# Fitting an antibody to the helical surface of FliT

This site on the flagellar protein FliT poses a mixed chemical problem: a tryptophan and several aliphatic side chains lie among glutamates, lysines and small polar groups. A binder must cover the greasy parts while leaving the polar ones a partner or access to water.

Target sequence: MKQIKTRSYLQVDDYLDLLNYAKQLNDIEWQQELKEALRHQLLENGKETKDSEINTLWRHFDQINDQLLRLFDLLRNSNNAADRNSWSEQIWELKLERIKLEKQIQASYAHF

Starting antibody Fv: VH: QITLKESGPTLVKPTQTLTLTCTFSGFEFEPFVDLISWIRQPPGKALEWLASIFYNNSKYYNPSLKSRLTVTKDTSKNQVVLTMTNMDPVDTATYYCARISIVDPPYWGQGTLVTVSS VL: DIQMTQSPSSLSTSVGDRVTITCRASQDIFIFLAWYQQKPGKAPKLLIYDADKLQSGVASRFSGSGSGTDFTFTISSLQPEDVATYFCQQYKSPRSTFGQGTKLEIK

In silico complex, binder last:
Amino acid sequence: MKQIKTRSYLQVDDYLDLLNYAKQLNDIEWQQELKEALRHQLLENGKETKDSEINTLWRHFDQINDQLLRLFDLLRNSNNAADRNSWSEQIWELKLERIKLEKQIQASYAHF
Amino acid sequence: QITLKESGPTLVKPTQTLTLTCTFSGFEFEPFVDLISWIRQPPGKALEWLASIFYNNSKYYNPSLKSRLTVTKDTSKNQVVLTMTNMDPVDTATYYCARISIVDPPYWGQGTLVTVSS
Amino acid sequence: DIQMTQSPSSLSTSVGDRVTITCRASQDIFIFLAWYQQKPGKAPKLLIYDADKLQSGVASRFSGSGSGTDFTFTISSLQPEDVATYFCQQYKSPRSTFGQGTKLEIK
Repeated sequence: MKQIKTRSYLQVDDYLDLLNYAKQLNDIEWQQELKEALRHQLLENGKETKDSEINTLWRHFDQINDQLLRLFDLLRNSNNAADRNSWSEQIWELKLERIKLEKQIQASYAHF
Repeated sequence: QITLKESGPTLVKPTQTLTLTCTFSGFEFEPFVDLISWIRQPPGKALEWLASIFYNNSKYYNPSLKSRLTVTKDTSKNQVVLTMTNMDPVDTATYYCARISIVDPPYWGQGTLVTVSS
Repeated sequence: DIQMTQSPSSLSTSVGDRVTITCRASQDIFIFLAWYQQKPGKAPKLLIYDADKLQSGVASRFSGSGSGTDFTFTISSLQPEDVATYFCQQYKSPRSTFGQGTKLEIK
């Protein structure tokens, strides 16, 4: 029986796969739709807020996911071992930073 | 249930090469979620990280020991192998393998003591 | 590599006392730090992970706090069975590193 992973981590990576396809097609509208769906899924009932601090957290979250997509593309297109080691380390660190942001975003909504 | 177990020789002579195997089960070795690390601890001293390996074969080594270390994996056997060349009595230590994950707490094997003496 | 500086190196105190141990990282590691207890001849036992999360089955007198570069481990009321060496580990990087350890003894 497969052990359950953290829900938000696995779901985000599934969305990154779809964002990668939308990016290959240059479909900007689909990319935006996927980003909005991801935000809604991270927050159970996705609540819009006027707090500029929370909006800044969402912007940073999107920036991290865009960086991850770029790193996955680099890995797919290169066999240089040193570059792949560096990119893999960056992916690890970015996924940890994303966990930090997810907790900060969720905590910000819980105070309202 | 997660298990990791270190195996290999417990006695090695100076200048010989040490080969240790970490056999694991109870988790899938997932890209960028999991890595296997080798750590050692000389008797009465601090823990020292030796090497780490990702599923995609990306590898990282302690800079002070890098010329002596090689880490490899065999995913079909659920094994990660550490090789350390030119062993010296100061390398006497307990050697551990551990799973480090971004989604789960760290999990360690029980360790294996390796003595280096003539 | 990220260096972990732990203090004090040893500590002797009385049963019931509050114990505090610190780790400092040379770079920002956010919360990706664990605390371990190790008794002679045994593998390390995980007590705290992600800076402040208590591992299952660990007594509530153990706690951790901090983020960024400065981290604190606390035993609220020292018990005789807590005599051990304690150390931290950062896992922000695949190149994990450890504090040098704090040997805790009872007067």

All structures and outcomes here are computed, and none comes from a binding measurement. Numbering is sequential along each chain. Antibody residues carry a VH or VL label, and unlabelled residues belong to FliT. Each candidate is compared with the parent sequence, the best design so far.

## VH E28S

Q: What does removing a negative charge from CDR-H1 do?

A: VH E28S leaves predicted affinity about the same and is not kept. Neither glutamate nor serine makes a lasting contact with FliT.

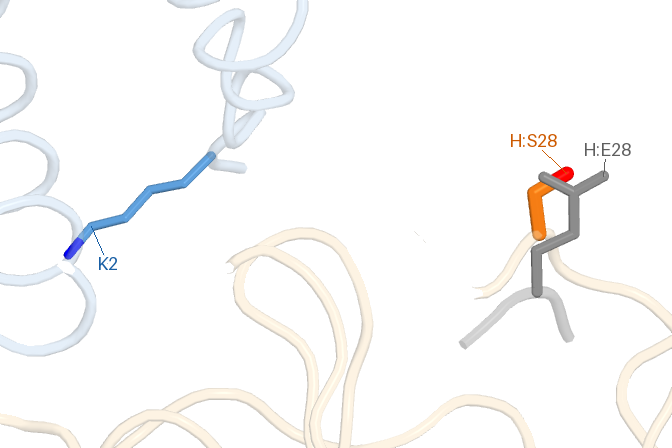
VH E28S is shown with FliT Lys2, with the old side chain gray, the new one orange and target residues blue. Only one of the repeated predictions is pictured each time, with dashes for its possible hydrogen bonds; the text follows the consensus of the predictions, so the two can differ.

## VH E28D

Q: What if the charge stays on a shorter side chain?

A: VH E28D is expected to bind about as well, so the parent sequence stands. Aspartate also finds no steady partner.

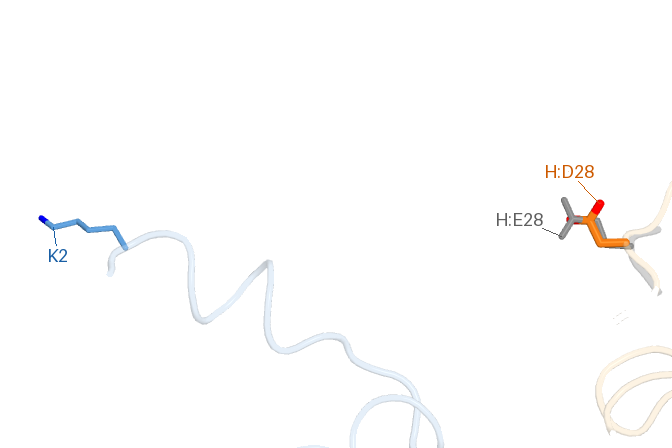
VH E28D is shown with FliT Lys2.

## VL F32V/K53W

Q: How does valine in CDR-L1 combine with tryptophan in CDR-L2?

A: Predicted affinity holds roughly level with VL F32V/K53W, which is not adopted. Valine, like phenylalanine, rests against Leu96. Tryptophan removes a positive charge near Lys103 and meets Lys2 and Ile4, while the binding pose shifts. These changes bring no clear net gain.

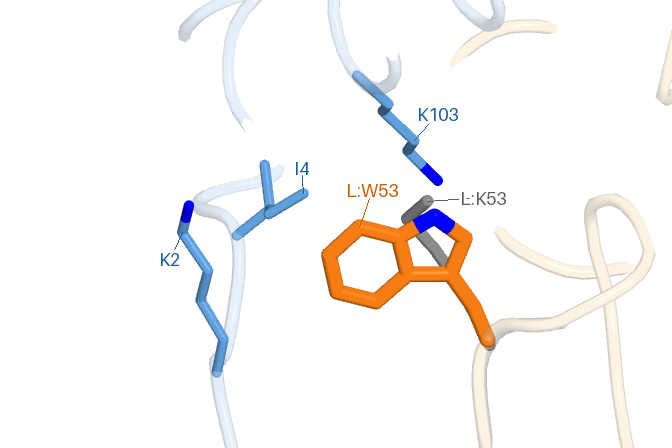
VL K53W is shown with FliT Lys2, Ile4 and Lys103, with the old binder laid onto the new pose.

## VH F32G and VL K92Y

Q: What follows when CDR-H1 loses a ring and CDR-L3 gains one?

A: VH F32G with VL K92Y is expected to reduce affinity greatly, and no reliable pose emerges. In the parent sequence, VH Phe32 nestles among Phe72, Leu75, Ser88, Ile91 and Lys95, while the VL Lys92 backbone hydrogen-bonds to Trp92. Emptying that largely hydrophobic pocket is a plausible cause, though neither mutation is tested alone.

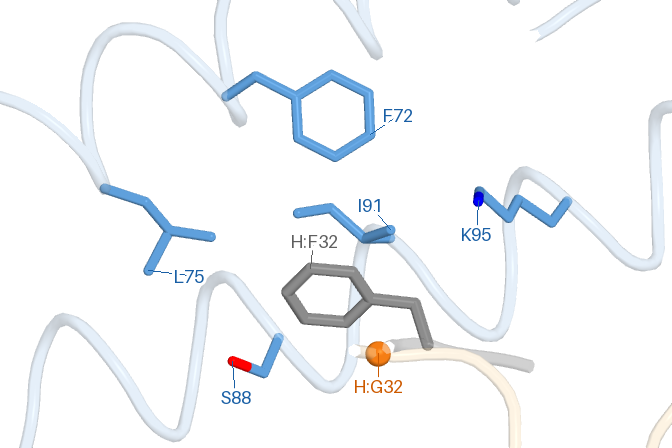
VH F32G is laid onto the earlier pose beside FliT Phe72, Leu75, Ser88, Ile91 and Lys95.

## VH D34R/S58N

Q: How does a CDR-H1 charge reversal fare alongside asparagine in CDR-H2?

A: Predicted affinity falls sharply for VH D34R/S58N, which cannot be placed with confidence. VH Asp34 only grazes Trp92, whereas VH Ser58 hydrogen-bonds to Asn85 and Ser88. The bulky arginine or disruption of those bonds could be responsible.

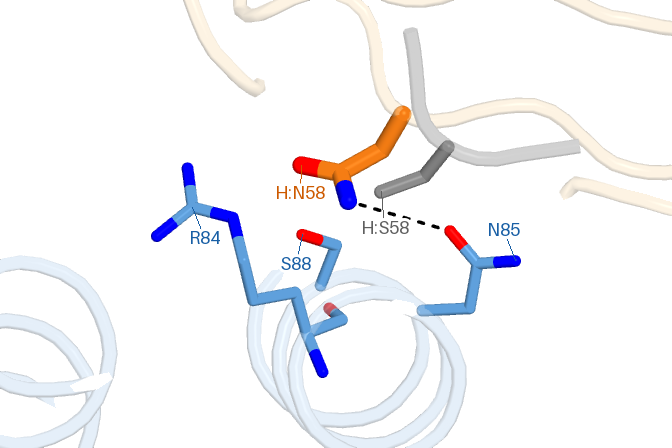
VH S58N is shown with FliT Arg84, Asn85 and Ser88.

## VL P94H

Q: What happens when histidine replaces the CDR-L3 proline?

A: The VL P94H candidate is expected to be a weaker binder. Histidine still lies against Glu89 and Trp92, and CDR-L1 gains contacts with Lys100 and Lys103. However, hydrogen bonds linking VH Tyr60 to Glu89 and VL Tyr91 to Trp92 disappear, as does VH Phe54's contact with Ser88. Rigid proline may keep these neighbors aligned.

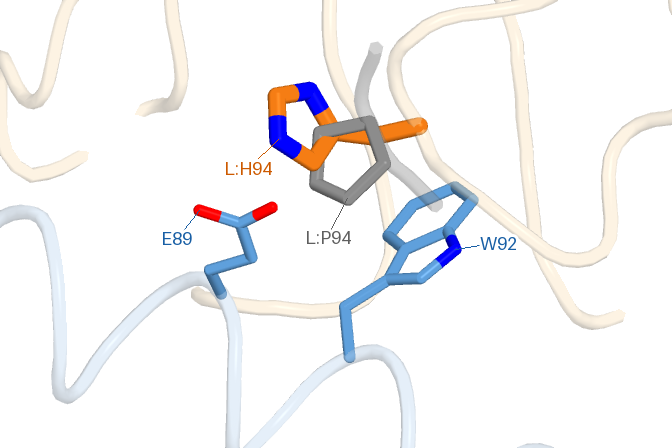
VL P94H is shown with FliT Glu89 and Trp92.

## VH F32H/N56F

Q: What about a polar ring in CDR-H1 and a nonpolar one in CDR-H2?

A: VH F32H/N56F is expected to reduce affinity. Histidine hydrogen-bonds to Ser88 and touches Ile91, but lacks the old contacts with Phe72, Leu75 and Lys95. The new VH Phe56 gives up asparagine's bond to Ser88 and merely brushes Arg84. Either loss may matter.

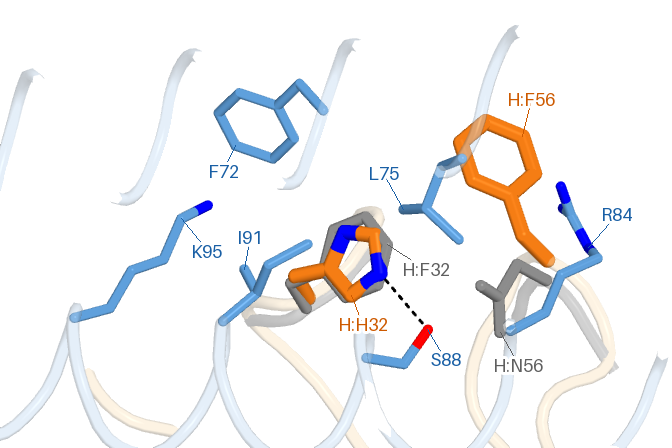
VH F32H/N56F is shown with FliT Phe72, Leu75, Arg84, Ser88, Ile91 and Lys95.

## VH L35R

Q: What does arginine do in place of a CDR-H1 leucine?

A: With VH L35R, predicted affinity falls steeply and the pose becomes uncertain. Leucine sits against Trp92, where a long, charged side chain is probably hard to bury.

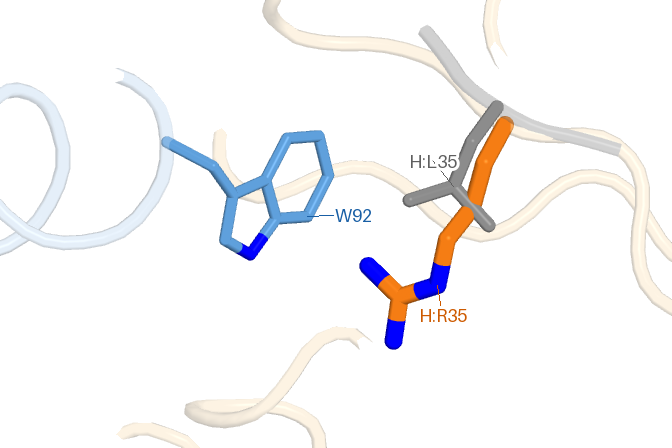
VH L35R is laid onto the earlier pose beside FliT Trp92.

## VL F30Y/P94R

Q: How do a CDR-L1 hydroxyl and a CDR-L3 arginine fare together?

A: VL F30Y/P94R is expected to give a much weaker binder, with no dependable pose. VL Phe30 originally leans on Lys100, and VL Pro94 on Glu89 and Trp92. A cost for replacing proline would fit VL P94H, but the tyrosine may contribute.

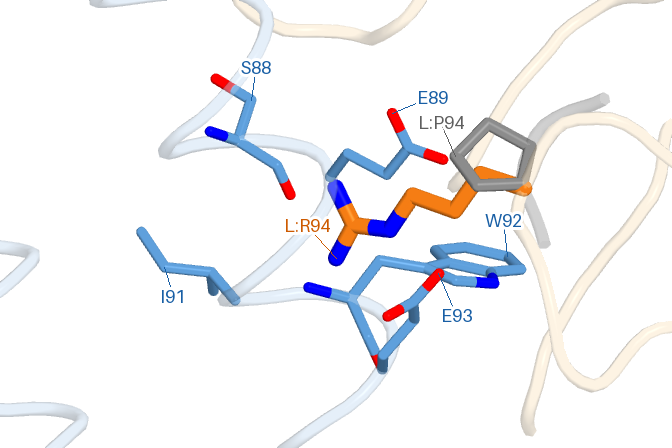
VL P94R is laid onto the earlier pose beside FliT Ser88, Glu89, Ile91, Trp92 and Glu93.

## VH S101L

Q: What if a CDR-H3 serine becomes larger and hydrophobic?

A: VH S101L is expected to reduce affinity severely and yields no trustworthy pose. Serine only skims Trp92, so its contacts explain little. The loop may need a small residue here.

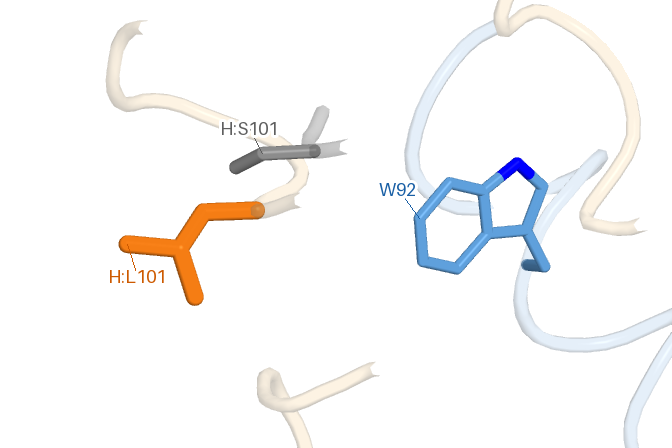
VH S101L is shown with FliT Trp92.

## VH S101E

Q: What if the same serine becomes acidic?

A: Predicted affinity falls with VH S101E. Glutamate finds no steady partner, and VH Ser58 loses its hydrogen bond to Asn85. Two chemically different replacements now suggest limited room.

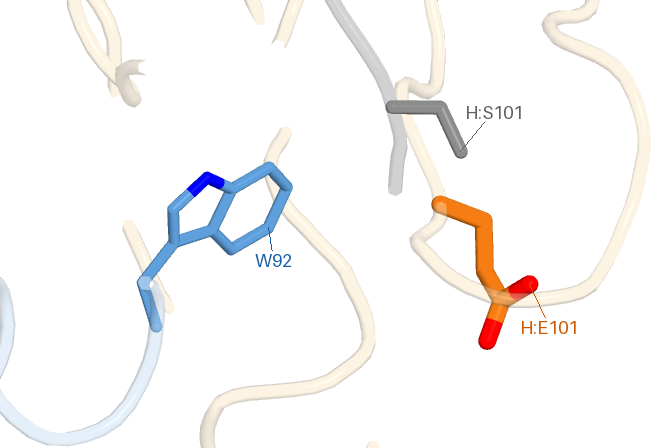
VH S101E is shown with FliT Trp92.

## VH V103Y

Q: What does tyrosine do in place of the CDR-H3 valine?

A: VH V103Y is expected to enhance affinity, and this candidate becomes the parent sequence. Tyrosine keeps valine's contact with Tyr9 and also reaches Ile99, plausibly covering more hydrophobic surface. Elsewhere, VH Ser58 hydrogen-bonds to the Arg84 backbone, VL Asp28 forms a salt bridge with Lys100, and VL Phe30 meets Lys103.

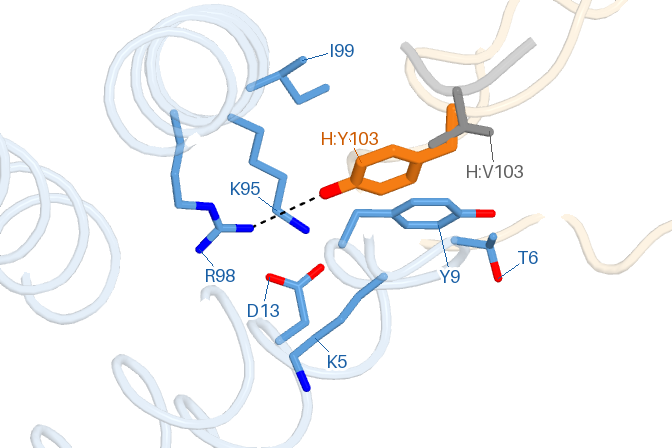
VH V103Y is shown with FliT residues including Tyr9, Asp13, Lys95 and Ile99.

## VH Y103A

Q: How does alanine compare with the new tyrosine?

A: The VH Y103A candidate is expected to be a weaker binder. Alanine touches Lys5 and Tyr9, and its backbone hydrogen-bonds to Thr6 and Arg7, but it misses Ile99. The added bonds apparently cannot replace the ring's packing.

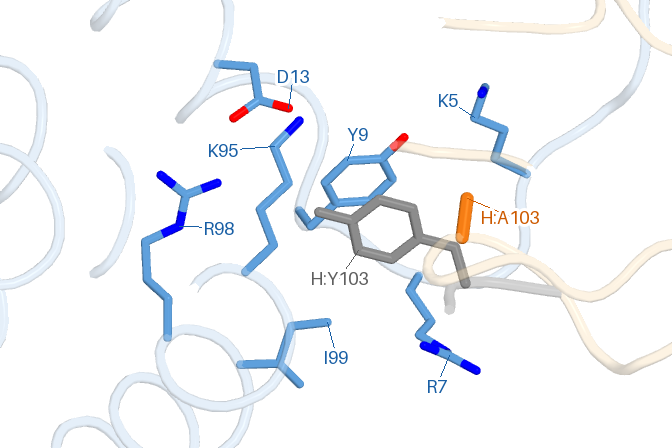
VH Y103A is shown with FliT residues including Lys5, Arg7, Tyr9 and Ile99.

## VH Y103F and VL K92I

Q: What comes of removing that tyrosine's hydroxyl while placing isoleucine in CDR-L3?

A: Predicted affinity falls heavily for VH Y103F with VL K92I, leaving no convincing pose. In the parent sequence, VH Tyr103 contacts Tyr9 and Ile99, while VL Lys92 lies along Leu96 and bonds through its backbone to Trp92. Branched isoleucine might distort that backbone, but its effect cannot be separated from the hydroxyl's loss.

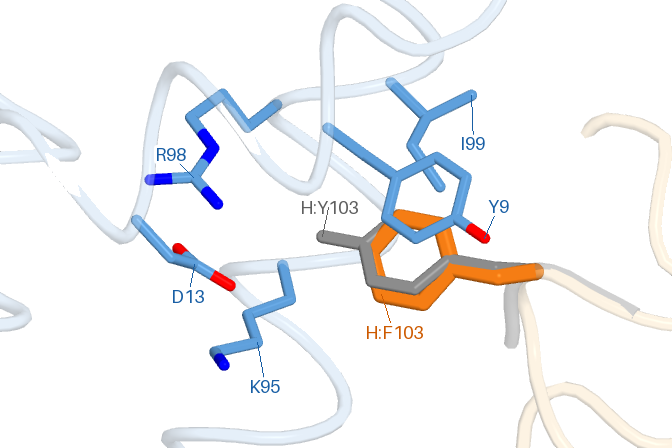
VH Y103F is laid onto the earlier pose beside FliT Tyr9, Asp13, Lys95, Arg98 and Ile99.

## VL P94Y

Q: How does tyrosine fare at the CDR-L3 proline?

A: VL P94Y is expected to reduce affinity. Tyrosine keeps the Glu89 contact but loses Trp92. Although VH Ile102 gains Ile99, VH Tyr60 stops packing against Glu89, VH Tyr103 leaves Tyr9, and VH Ser58 loses its Arg84 bond. Compact proline again seems the better fit.

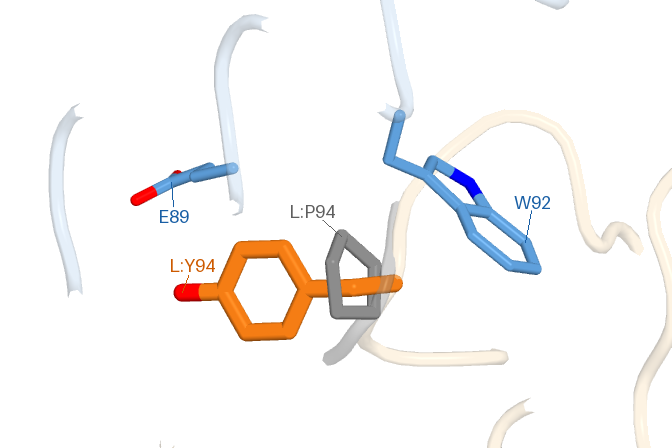
VL P94Y is shown with FliT Glu89 and Trp92.

## VH F54Y

Q: What does adding a hydroxyl to the CDR-H2 phenylalanine do?

A: Predicted affinity falls with VH F54Y. The ring stays against Ser88 and Trp92 and adds a hydrogen bond to the Ser88 backbone, while VH Phe32 loses touch with Ser88. The bond may not repay the cost of stripping water from the hydroxyl.

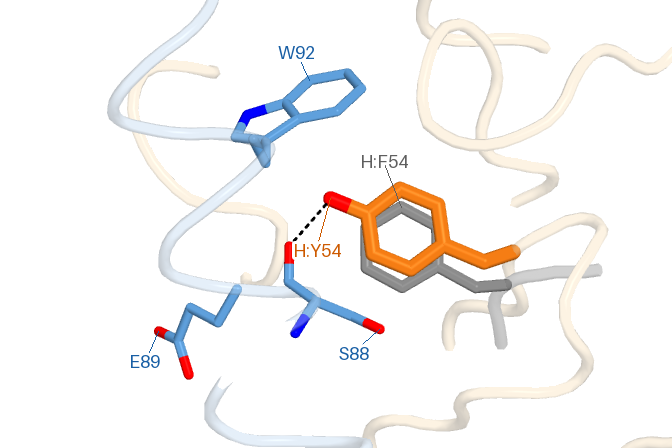
VH F54Y is shown with FliT Ser88, Glu89 and Trp92.

## VH Y60N and VL F30R

Q: What if polar side chains replace rings in CDR-H2 and CDR-L1?

A: VH Y60N with VL F30R is expected to give a weaker binder. Asparagine bonds to Glu89 but forfeits tyrosine's packing and backbone bonds at Asn85 and Glu89. Arginine trades contacts with Lys100 and Lys103 for a salt bridge to Glu97. Among other shifts, VL Lys92 pairs with Glu93 and VL Asp28 parts from Lys100. The new ion pairs may be worth less than the lost packing.

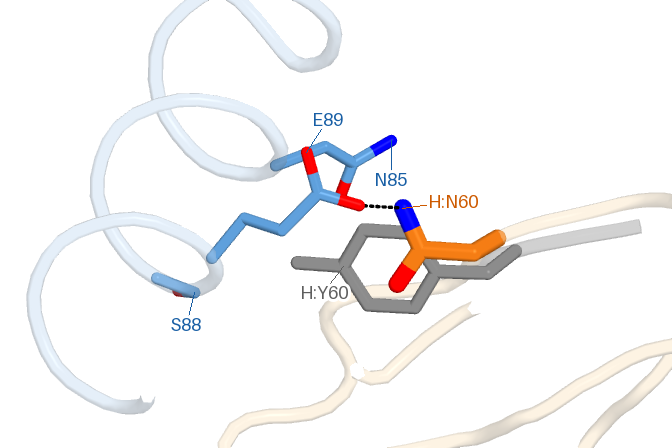
VH Y60N is shown with FliT Asn85, Ser88 and Glu89.

## VL F30L/F32Y

Q: What happens when the CDR-L1 phenylalanines become leucine and tyrosine?

A: Predicted affinity rises with VL F30L/F32Y, and both mutations are kept. Leucine rests on Glu97 and Lys100 instead of Lys100 and Lys103. Tyrosine stays against Leu96, gives up Ile99, and hydrogen-bonds to the backbones of Leu96 and Lys100. VH Ile102 picks up Ile99, and VL Ile31 moves from Lys103 to Lys100. Together these changes appear to outweigh losing the VL Asp28 salt bridge and the VH Ser58 bond to Arg84, though neither mutation can be credited alone.

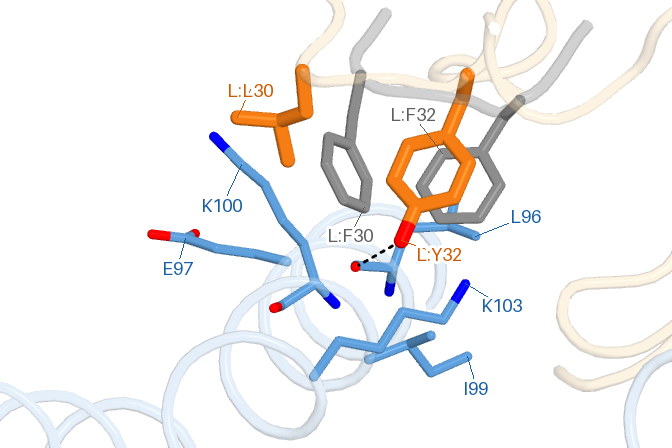
VL F30L/F32Y is shown with FliT Leu96, Glu97, Ile99, Lys100 and Lys103.

## VH V103Y with VL F30L/F32Y

The best design overall combines these mutations and is expected to be a far stronger binder than the starting antibody. Its modelled interface is moderately confident.

Final sequence: VH: QITLKESGPTLVKPTQTLTLTCTFSGFEFEPFVDLISWIRQPPGKALEWLASIFYNNSKYYNPSLKSRLTVTKDTSKNQVVLTMTNMDPVDTATYYCARISIYDPPYWGQGTLVTVSS VL: DIQMTQSPSSLSTSVGDRVTITCRASQDILIYLAWYQQKPGKAPKLLIYDADKLQSGVASRFSGSGSGTDFTFTISSLQPEDVATYFCQQYKSPRSTFGQGTKLEIK

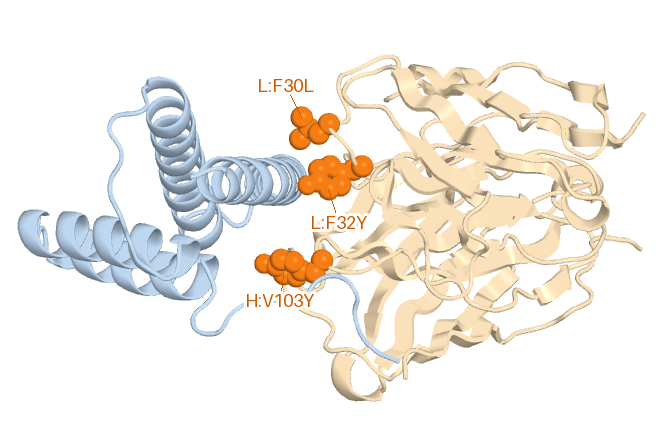
The final complex shows FliT in pale blue and the antibody in pale orange, with VH V103Y and VL F30L/F32Y as orange spheres.

The predictions favor a hydrophobic collar around FliT Trp92, built from VH Leu35, VH Phe54, VH Ile100, VH Ile102 and VL Pro94, with hydrogen bonds from the CDR-L3 backbone. They also favor a nonpolar ring at VH position 32 for the pocket by Phe72 and Leu75, and tyrosine at VH position 103 to reach Ile99.

Along the polar edge, VH Asn56, VH Ser58 and VH Tyr60 supply hydrogen bonds around Asn85, Ser88 and Glu89, while VL Arg95 pairs with Glu89 and VL Asp50 with Lys103. VL Leu30 and VL Tyr32 together suit the stretch from Leu96 to Lys100.

The predictions argue against arginine at VH position 35, a hydroxyl on VH Phe54, larger side chains at VH position 101, and replacing VL Pro94. They also discourage giving up established packing for extra hydrogen bonds or salt bridges.